Mutating a nanobody against glutathione S-transferase

The nanobody covers a largely helical surface of a glutathione S-transferase from Pseudomonadota, where nonpolar patches lie among charged, mostly basic side chains. All structures and effects described here come from computer models, and none has been checked by experiment.

Target sequence: MILHDLSAGMHPRRVRIFMAEKGISIERREVDAAGGANALPDFLRLNPLGKLPVLELDDGSAIAESLAICRYLEALHPQPPLMGQTPQGSAHIEMWTLRMDHELSQPIALAFVHSSDFYRGRVEQVPEVAGWARNRALQTMAWLDGELAERSHIAGDDYTLADIVAQCACVLGKAVGLRIPPEMTNLSRWFAQVSARPTARA

Starting nanobody: EVKLVESGGGLVQPGGSLRLSCAASGFSVSDSLMGWYRQTPGKQRDLVADIIPDEFTNYGDSVKGRFTISRDNTKNTVYLQMNSLKPEDTAVYYCAADHLYEVDDEYWGQGTQVTVSS

This is the structural model for those sequences.
């Protein structure tokens, strides 16, 4: 298998951390997204949306979407469990994973698309959208700070894919001027805790 | 133990170029949001450019197309290439680091003066 990767990307980083937590080694191939390699026919055959990451299987088929890749890898390597072991536990972790993806990662990514120089000339950038998106992410952080008053991790007491998604989002948030406010002491404690894991730098 | 040392400032004519350097010690630039800021007397520091690990850069509106931020992980150094300099670019330029995996862990250099004058 080959993981088509973008080292700086928020979504590919989810898969690298996931693999590191499971002790999985997959050949990684960096895609020159800045140079447009993800828009070329050879890459679009793997993912017609031109997005990273993509897991290329040995039969030449491909799995796109970082969370789908993690689901596939969980099925192949169930230990340590990052996505639950019972129907209710798995649904609970998925609920929080999707909450982090939709309510935290997506606003931060939207802020990045509309404010970063990487996207200058690639999209019509609207500064007011970036501002709105940053405010939505701050609202999620405030809500999440309250949630973390009573538990150590995003979905409960265990480290899961939900923590991976949220941590990757918070790291990209710095690139859009969005830091965890210091008064959000529970979120700050959580971020320090998950970022201290050796796998956080995968 | 964390230290940021700026160099490369000076006096330059309008339309000229300078390259600023920020040598980091006590941490890795590859784990940090690295940035250049500038300040004129009586004003707050303004973002000039920043870079997160590997690729993603941002620029202040007044410097886009003229300034380029880059980094060299092997020298643990961040650069600001400043082209087509204008008198309005005259300021003290500061290097800053914000460790990506830490809350409120921001460091600043002492600054280097850039003066654009005929």
């Amino acid at each position: 298998m080959i993981l088509h990767d973008l080292s700086a990307g928020m979504h590919p980083r989810r898969v690298r951390i996931f693999m590191a937590e499971k002790g999985i080694s997959i050949e990684r191939r960096e895609v020159d997204a800045a140079g447009g390699a993800n828009a070329l026919p050879d890459f679009l055959r793997l993912n017609p949306l031109g997005k990273l990451p993509v897991l290329e299987l040995d039969d030449g088929s491909a799995i796109a979407e970082s969370l789908a890749i993690c689901r596939y890898l969980e099925a192949l390597h169930p230990q340590p469990p990052l996505m639950g072991q019972t129907p209710q536990g798995s649904a609970h972790i998925e609920m929080w994973t999707l909450r982090m993806d939709h309510e935290l990662s997506q606003p931060i990514a939207l802020a990045f698309v509309h404010s970063s120089d990487f996207y200058r000339g690639r999209v019509e950038q609207v500064p007011e959208v970036a501002g709105w998106a940053r405010n939505r992410a701050l609202q999620t952080m405030a809500w999440l700070d309250g949630e973390l008053a009573e538990r150590s991790h995003i979905a409960g007491d265990d480290y899961t894919l939900a923590d991976i998604v949220a941590q990757c989002a918070c790291v990209l948030g710095k690139a859009v001027g969005l830091r965890i406010p210091p008064e959000m002491t529970n979120l700050s404690r959580w971020f320090a805790q998950v970022s201290a894991r050796p796998t956080a730098r995968a | 133990e964390v230290k940021l040392v700026e160099s490369g400032g000076g006096l330059v004519q309008p339309g000229g170029s300078l390259r600023l350097s920020c040598a980091a010690s006590g941490f890795s630039v590859s784990d940090s949001l690295m940035g250049w800021y500038r300040q004129t007397p009586g004003k707050q520091r303004d973002l000039v450019a920043d870079i997160i690990p590997d690729e993603f850069t941002n620029y202040g509106d007044s410097v886009k197309g003229r300034f380029t931020i880059s980094r060299d992980n092997t020298k643990n150094t961040v650069y600001l290439q400043m082209n087509s300099l204008k008198p309005e670019d005259t300021a003290v330029y500061y290097c800053a680091a914000d460790h990506l995996y830490e809350v409120d862990d921001e460091y600043w250099g002492q600054g280097t003066q850039v003066t654009v004058s005929s």

Numbering runs sequentially along each chain and follows no antibody scheme. The nanobody's binding loops are CDR1, CDR2 and CDR3. Each mutant is made from, and compared with, the best nanobody so far, called the parent.

What does Glu102Thr in CDR3 do?

Result: It is expected to hurt badly and is dropped. The backbone of Glu102 hydrogen-bonds to target Lys174, whereas the mutant cannot be placed reliably on the target. Threonine branches close to the backbone and may distort the loop.

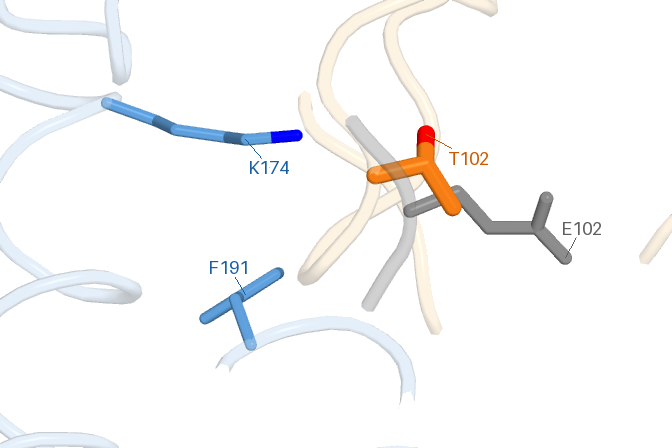
Glu102Thr overlaid on the parent's pose near target Lys174 and Phe191, with the old side chain gray, the new one orange and target residues blue. These views use one predicted model apiece and draw its polar contacts as dashes; a bond that most other predictions lack is treated as absent in the text.

How does Leu33Met + Ile52Val + Asn58Asp, spanning CDR1 and CDR2, fare?

Result: The predicted effect is strongly negative, so the parent stays. In the parent, Leu33 rests against target Lys174, Ile52 touches target Ala175, and Asn58 hydrogen-bonds to that alanine's backbone. The mutant has no dependable binding arrangement, and no single mutation can be blamed.

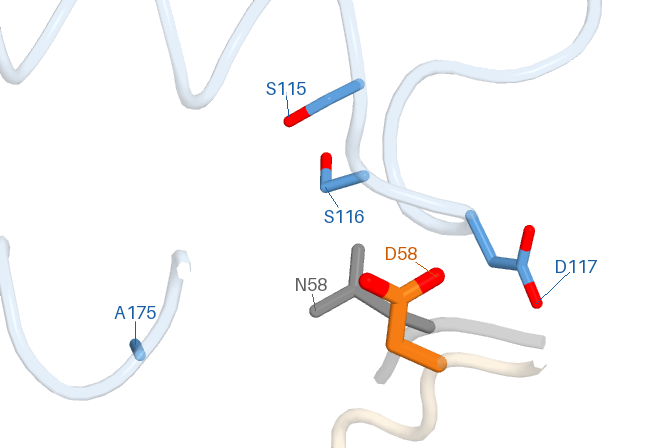
Asn58Asp with target Ser115, Ser116, Asp117 and Ala175.

What follows from Glu55Thr + Tyr101Val, in CDR2 and CDR3?

Result: The pair is predicted to be very harmful and is discarded. Glu55 sits near the like-charged target Glu30, while Tyr101 lies against target Val171 and Arg201. The mutant's position is uncertain, but losing the large ring may outweigh any relief from repulsion.

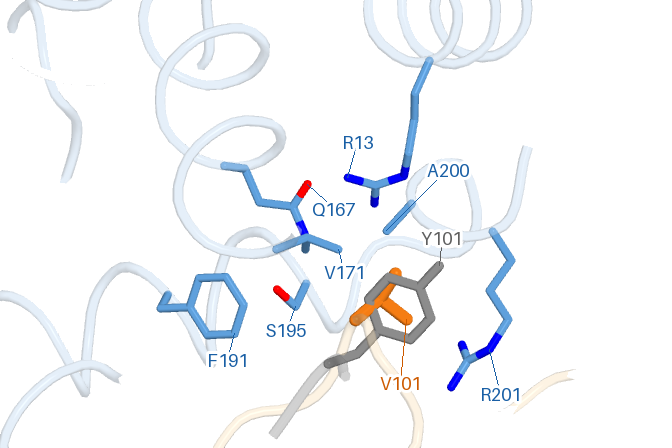
Tyr101Val among target residues including Val171, Phe191 and Arg201.

What about Ser32Ala + Glu106Ile, in CDR1 and CDR3?

Result: This mutant is expected to help and becomes the parent. Position 32 makes no consistent target contact before or after. Position 106 trades a salt bridge with target Arg179 for packing against it. That bridge may be dispensable because the nanobody's Asp98 already pairs with the same arginine, though either mutation could supply the gain.

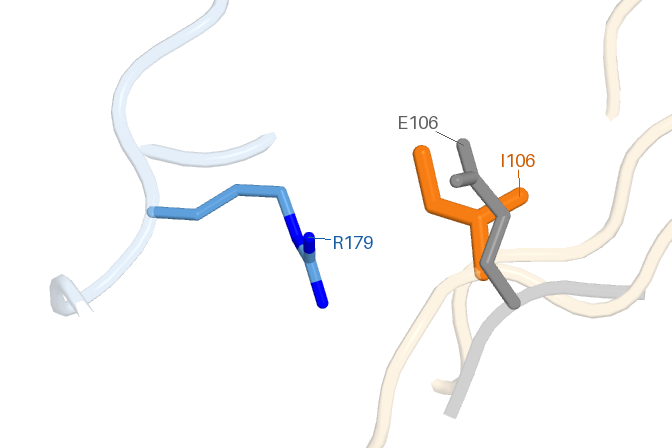
Glu106Ile beside target Arg179.

How does Thr57Pro + Val103Thr + Ile106Leu, in CDR2 and CDR3, compare?

Result: It is predicted to be very harmful and is not kept. Position 57 only grazes target Asp117 and Phe118 either way, and Leu106 loosens the contact with target Arg179. Val103 touches target Ser188 and Phe191, but threonine keeps only the serine contact. Although Tyr101 gains target Ser195, a polar group beside the phenylalanine may be costly, as may proline's constraint on CDR2.

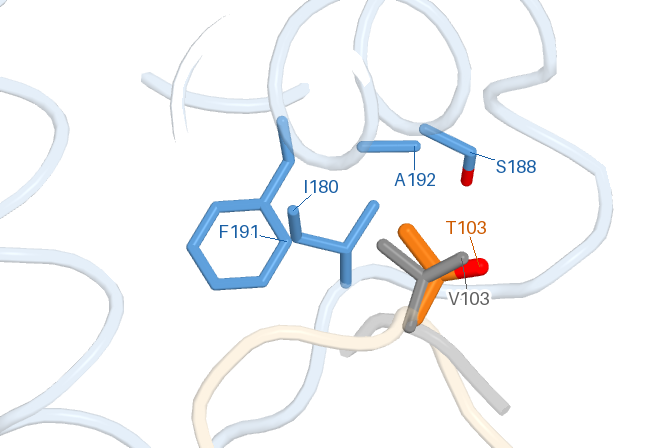
Val103Thr with target Ile180, Ser188, Phe191 and Ala192.

What happens with Pro53Gly in CDR2?

Result: The predicted effect is positive, and the mutation carries forward. Both residues merely brush target Ala8, but their neighbors shift. Glu55 now lies against target Ala34 and Phe118, while also approaching the acidic target Asp32. Ile52 loses target Ala175, and Tyr59 loses its backbone hydrogen bond to target Asp117. Glycine's flexibility plausibly lets the loop settle better overall.

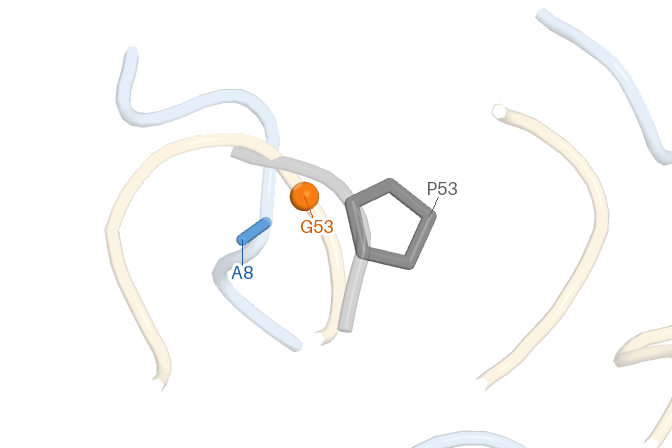
Pro53Gly next to target Ala8.

What is the effect of Leu100Tyr in CDR3?

Result: It is expected to hurt greatly, so leucine stays. Either side chain contacts target Val171. Elsewhere, Ile52 gains target Ala8 and Ala175, and Phe56 loses target Leu172. These contacts do not readily explain so large a penalty; tyrosine may be too bulky or polar here.

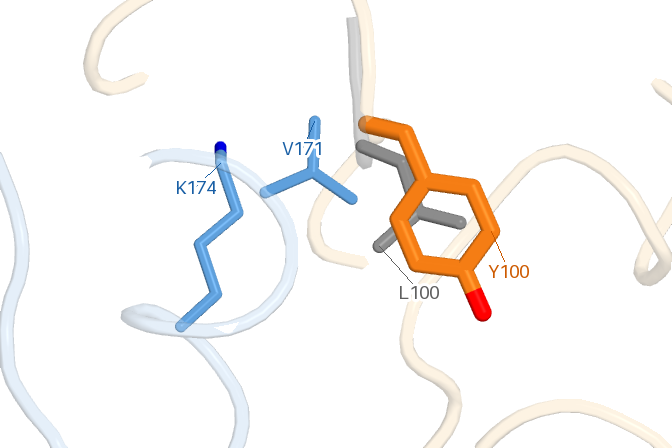
Leu100Tyr with target Val171 and Lys174.

How does Leu33Gln + His99Glu + Tyr101Glu, in CDR1 and CDR3, turn out?

Result: The predicted effect is strongly negative, and the parent is retained. Gln33 only skims target Lys174, where leucine sat firmly, while position 99 keeps its backbone hydrogen bond to that lysine. Glu101 forms salt bridges with target Arg13 and Arg201 but gives up Val171. Phe56 also loses target Leu6 and Leu172, and Thr57 its backbone bond to target Asp117. The new charge pairs apparently cannot repay these losses.

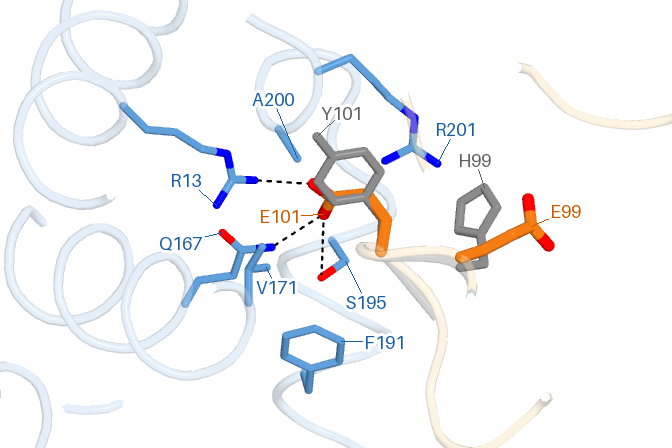
Tyr101Glu + His99Glu with target residues including Arg13, Val171 and Arg201.

What does Glu102Leu in CDR3 do?

Result: It is predicted to be harmless, but offers no gain and is not adopted. The backbone hydrogen bond to target Lys174 survives, though Thr57 loses a hydrogen bond to target Asp117. The charge at 102 seems unnecessary, suggesting that threonine's earlier problem is its shape.

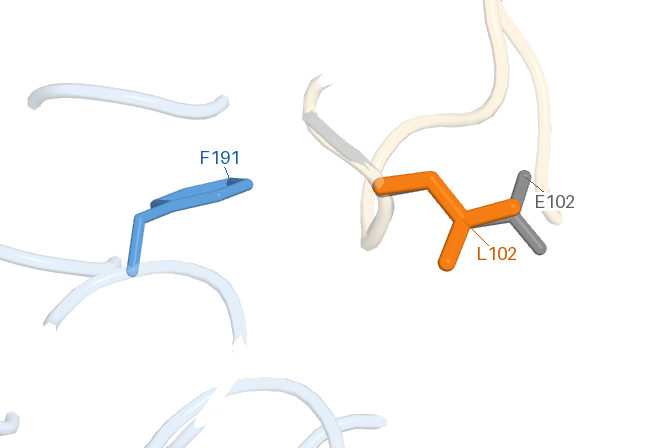
Glu102Leu near target Phe191.

What comes of Glu55Pro in CDR2?

Result: It is expected to help and joins the parent. Proline preserves the contacts with target Ala34 and Phe118 while removing a negative charge near target Glu30 and Asp32, the likely source of the benefit. Ile52 gains target Leu172 and Ala175, whereas Phe56 loses target Gly9 and Leu172, and Thr57 a hydrogen bond to target Asp117.

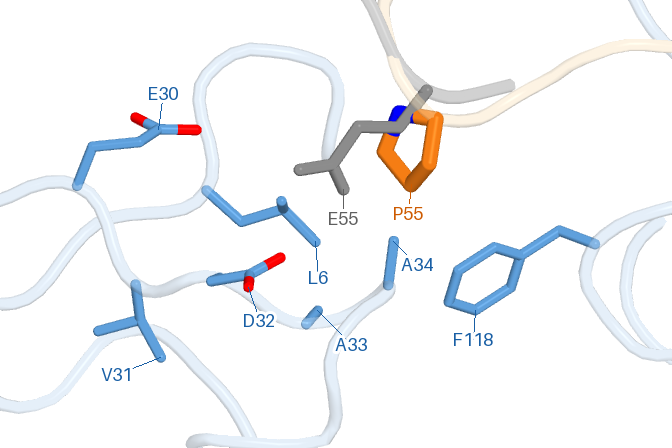
Glu55Pro with target residues including Glu30, Asp32, Ala34 and Phe118.

And Asp104Gln in CDR3?

Result: The predicted effect is neutral, leaving the parent unchanged. Aspartate has no lasting target contact in the parent, and glutamine scarcely reaches target Pro182, so this side chain probably contributes little.

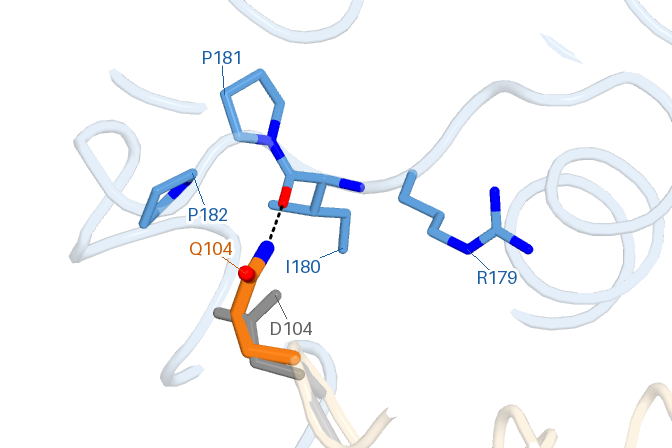
Asp104Gln beside target Arg179 through Pro182.

How does Pro55Tyr + Phe56Met + Glu102Tyr, in CDR2 and CDR3, fare?

Result: It is expected to hurt and is set aside. Tyr55 leaves target Ala34, keeps Phe118, reaches Leu6 and Ala8, and hydrogen-bonds to Glu30. Met56 retains target Ala8, Phe112 and Phe118 but loses Leu6, while Tyr102 keeps the backbone bond to target Lys174. Ile52 loses target Leu172 and Ala175, and bonding to target Asp117 passes from Thr57 to Tyr59 and Lys64. A poorer CDR2 fit is plausible, though the individual effects cannot be separated.

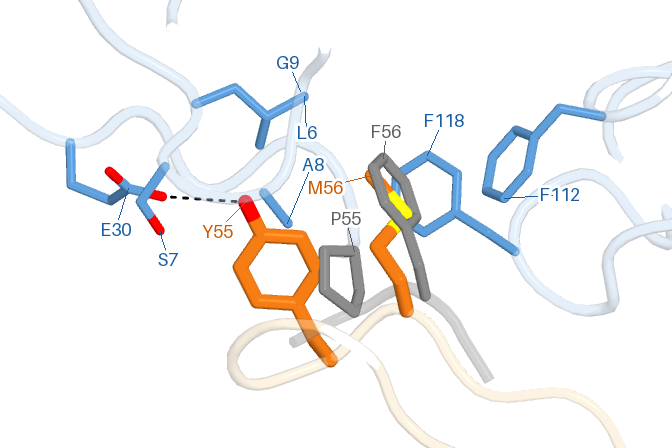
Pro55Tyr + Phe56Met with target residues including Leu6, Glu30, Phe112 and Phe118.

What does Ile106Leu do alone?

Result: It is predicted to be harmless, without benefit, so isoleucine stays. Leucine makes only glancing contact with target Arg179, so close packing there seems unimportant. The earlier penalty for Thr57Pro + Val103Thr + Ile106Leu therefore probably comes from one or both of the other mutations.

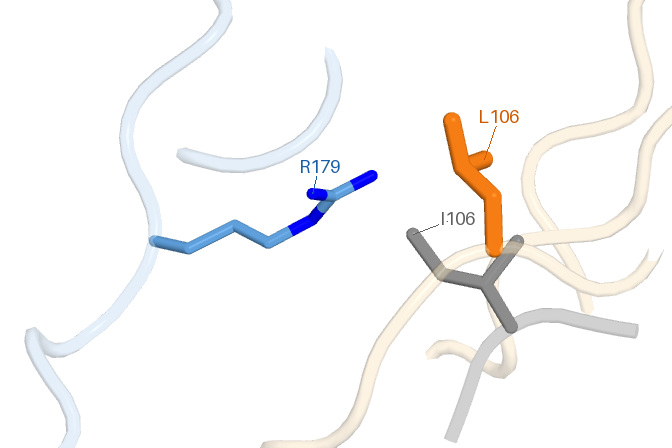
Ile106Leu beside target Arg179.

What about Leu33Ile + Thr57Ile + His99Leu, one in each loop?

Result: The combination is predicted to be helpful and becomes the parent. Ile33 keeps target Lys174 and adds Ala175, and Leu99 maintains the backbone bond to that lysine. Position 57 loses its backbone hydrogen bond to target Asp117, but Asn58 now rests against that aspartate and Tyr59 swaps packing for a backbone bond to it. Framework Asp61 gains a salt bridge with target Arg120, while Ile52 loses target Leu172. The gain may reflect this rearrangement as a whole.

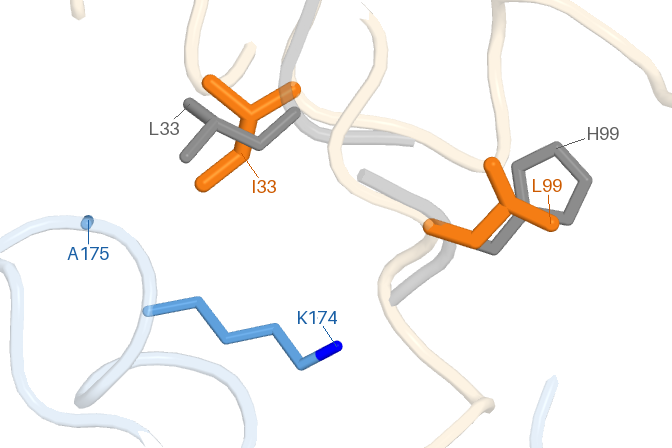
Leu33Ile + His99Leu with target Lys174 and Ala175.

What happens with Phe56Val in CDR2?

Result: The predicted effect is strongly negative, and phenylalanine stays. Its ring spans target Leu6, Ala8, Phe112 and Phe118, whereas valine reaches only the two phenylalanines, probably leaving this hydrophobic pocket underfilled.

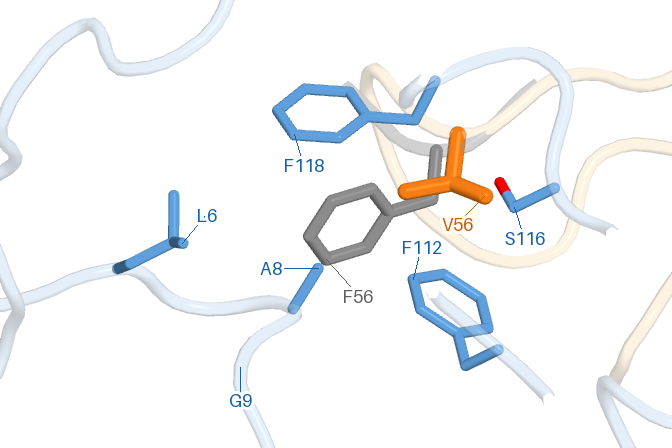
Phe56Val with target residues including Leu6, Ala8, Phe112 and Phe118.

The best design carries Ser32Ala + Leu33Ile + Pro53Gly + Glu55Pro + Thr57Ile + His99Leu + Glu106Ile. It is predicted to be far better than the starting nanobody, and its interface is modelled with confidence.

Final nanobody: EVKLVESGGGLVQPGGSLRLSCAASGFSVSDAIMGWYRQTPGKQRDLVADIIGDPFINYGDSVKGRFTISRDNTKNTVYLQMNSLKPEDTAVYYCAADLLYEVDDIYWGQGTQVTVSS

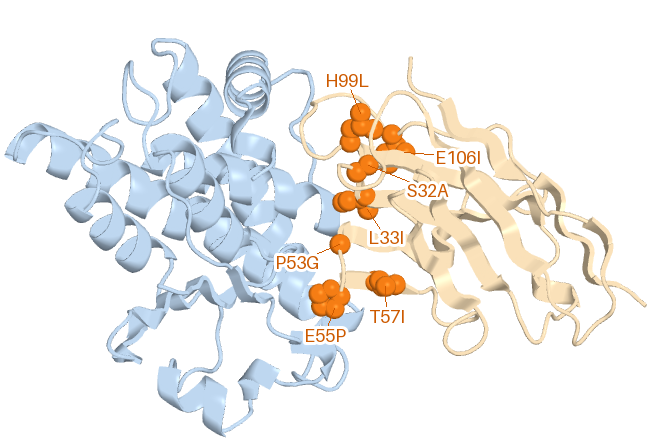
The final complex, with the target pale blue, the nanobody pale orange and side chains that differ from the start as orange spheres.

Against this target, the predictions favor well-fitted nonpolar side chains bordered by polar contacts. In CDR2, that means phenylalanine at 56 for the pocket around target Phe112 and Phe118, flexible glycine at 53, and uncharged proline at 55 beside the target's acidic Glu30 and Asp32. Leu100 and Tyr101 cover target Val171, Ile33 meets target Lys174 and Ala175, and Val103 meets target Phe191, although the evidence for 33, 101 and 103 comes from combined mutations.

The modelled interface also uses salt bridges from Asp31 to target Arg201, Asp98 to target Lys174 and Arg179, Asp61 to target Arg120, and Lys64 to target Asp117. Nanobody positions 99, 102 and 104 bond through their backbones and tolerate some side-chain change. The predictions argue against a small residue at 56, tyrosine at 100, threonine at 102, and combinations that exchange hydrophobic contacts for polar ones, even when new salt bridges form.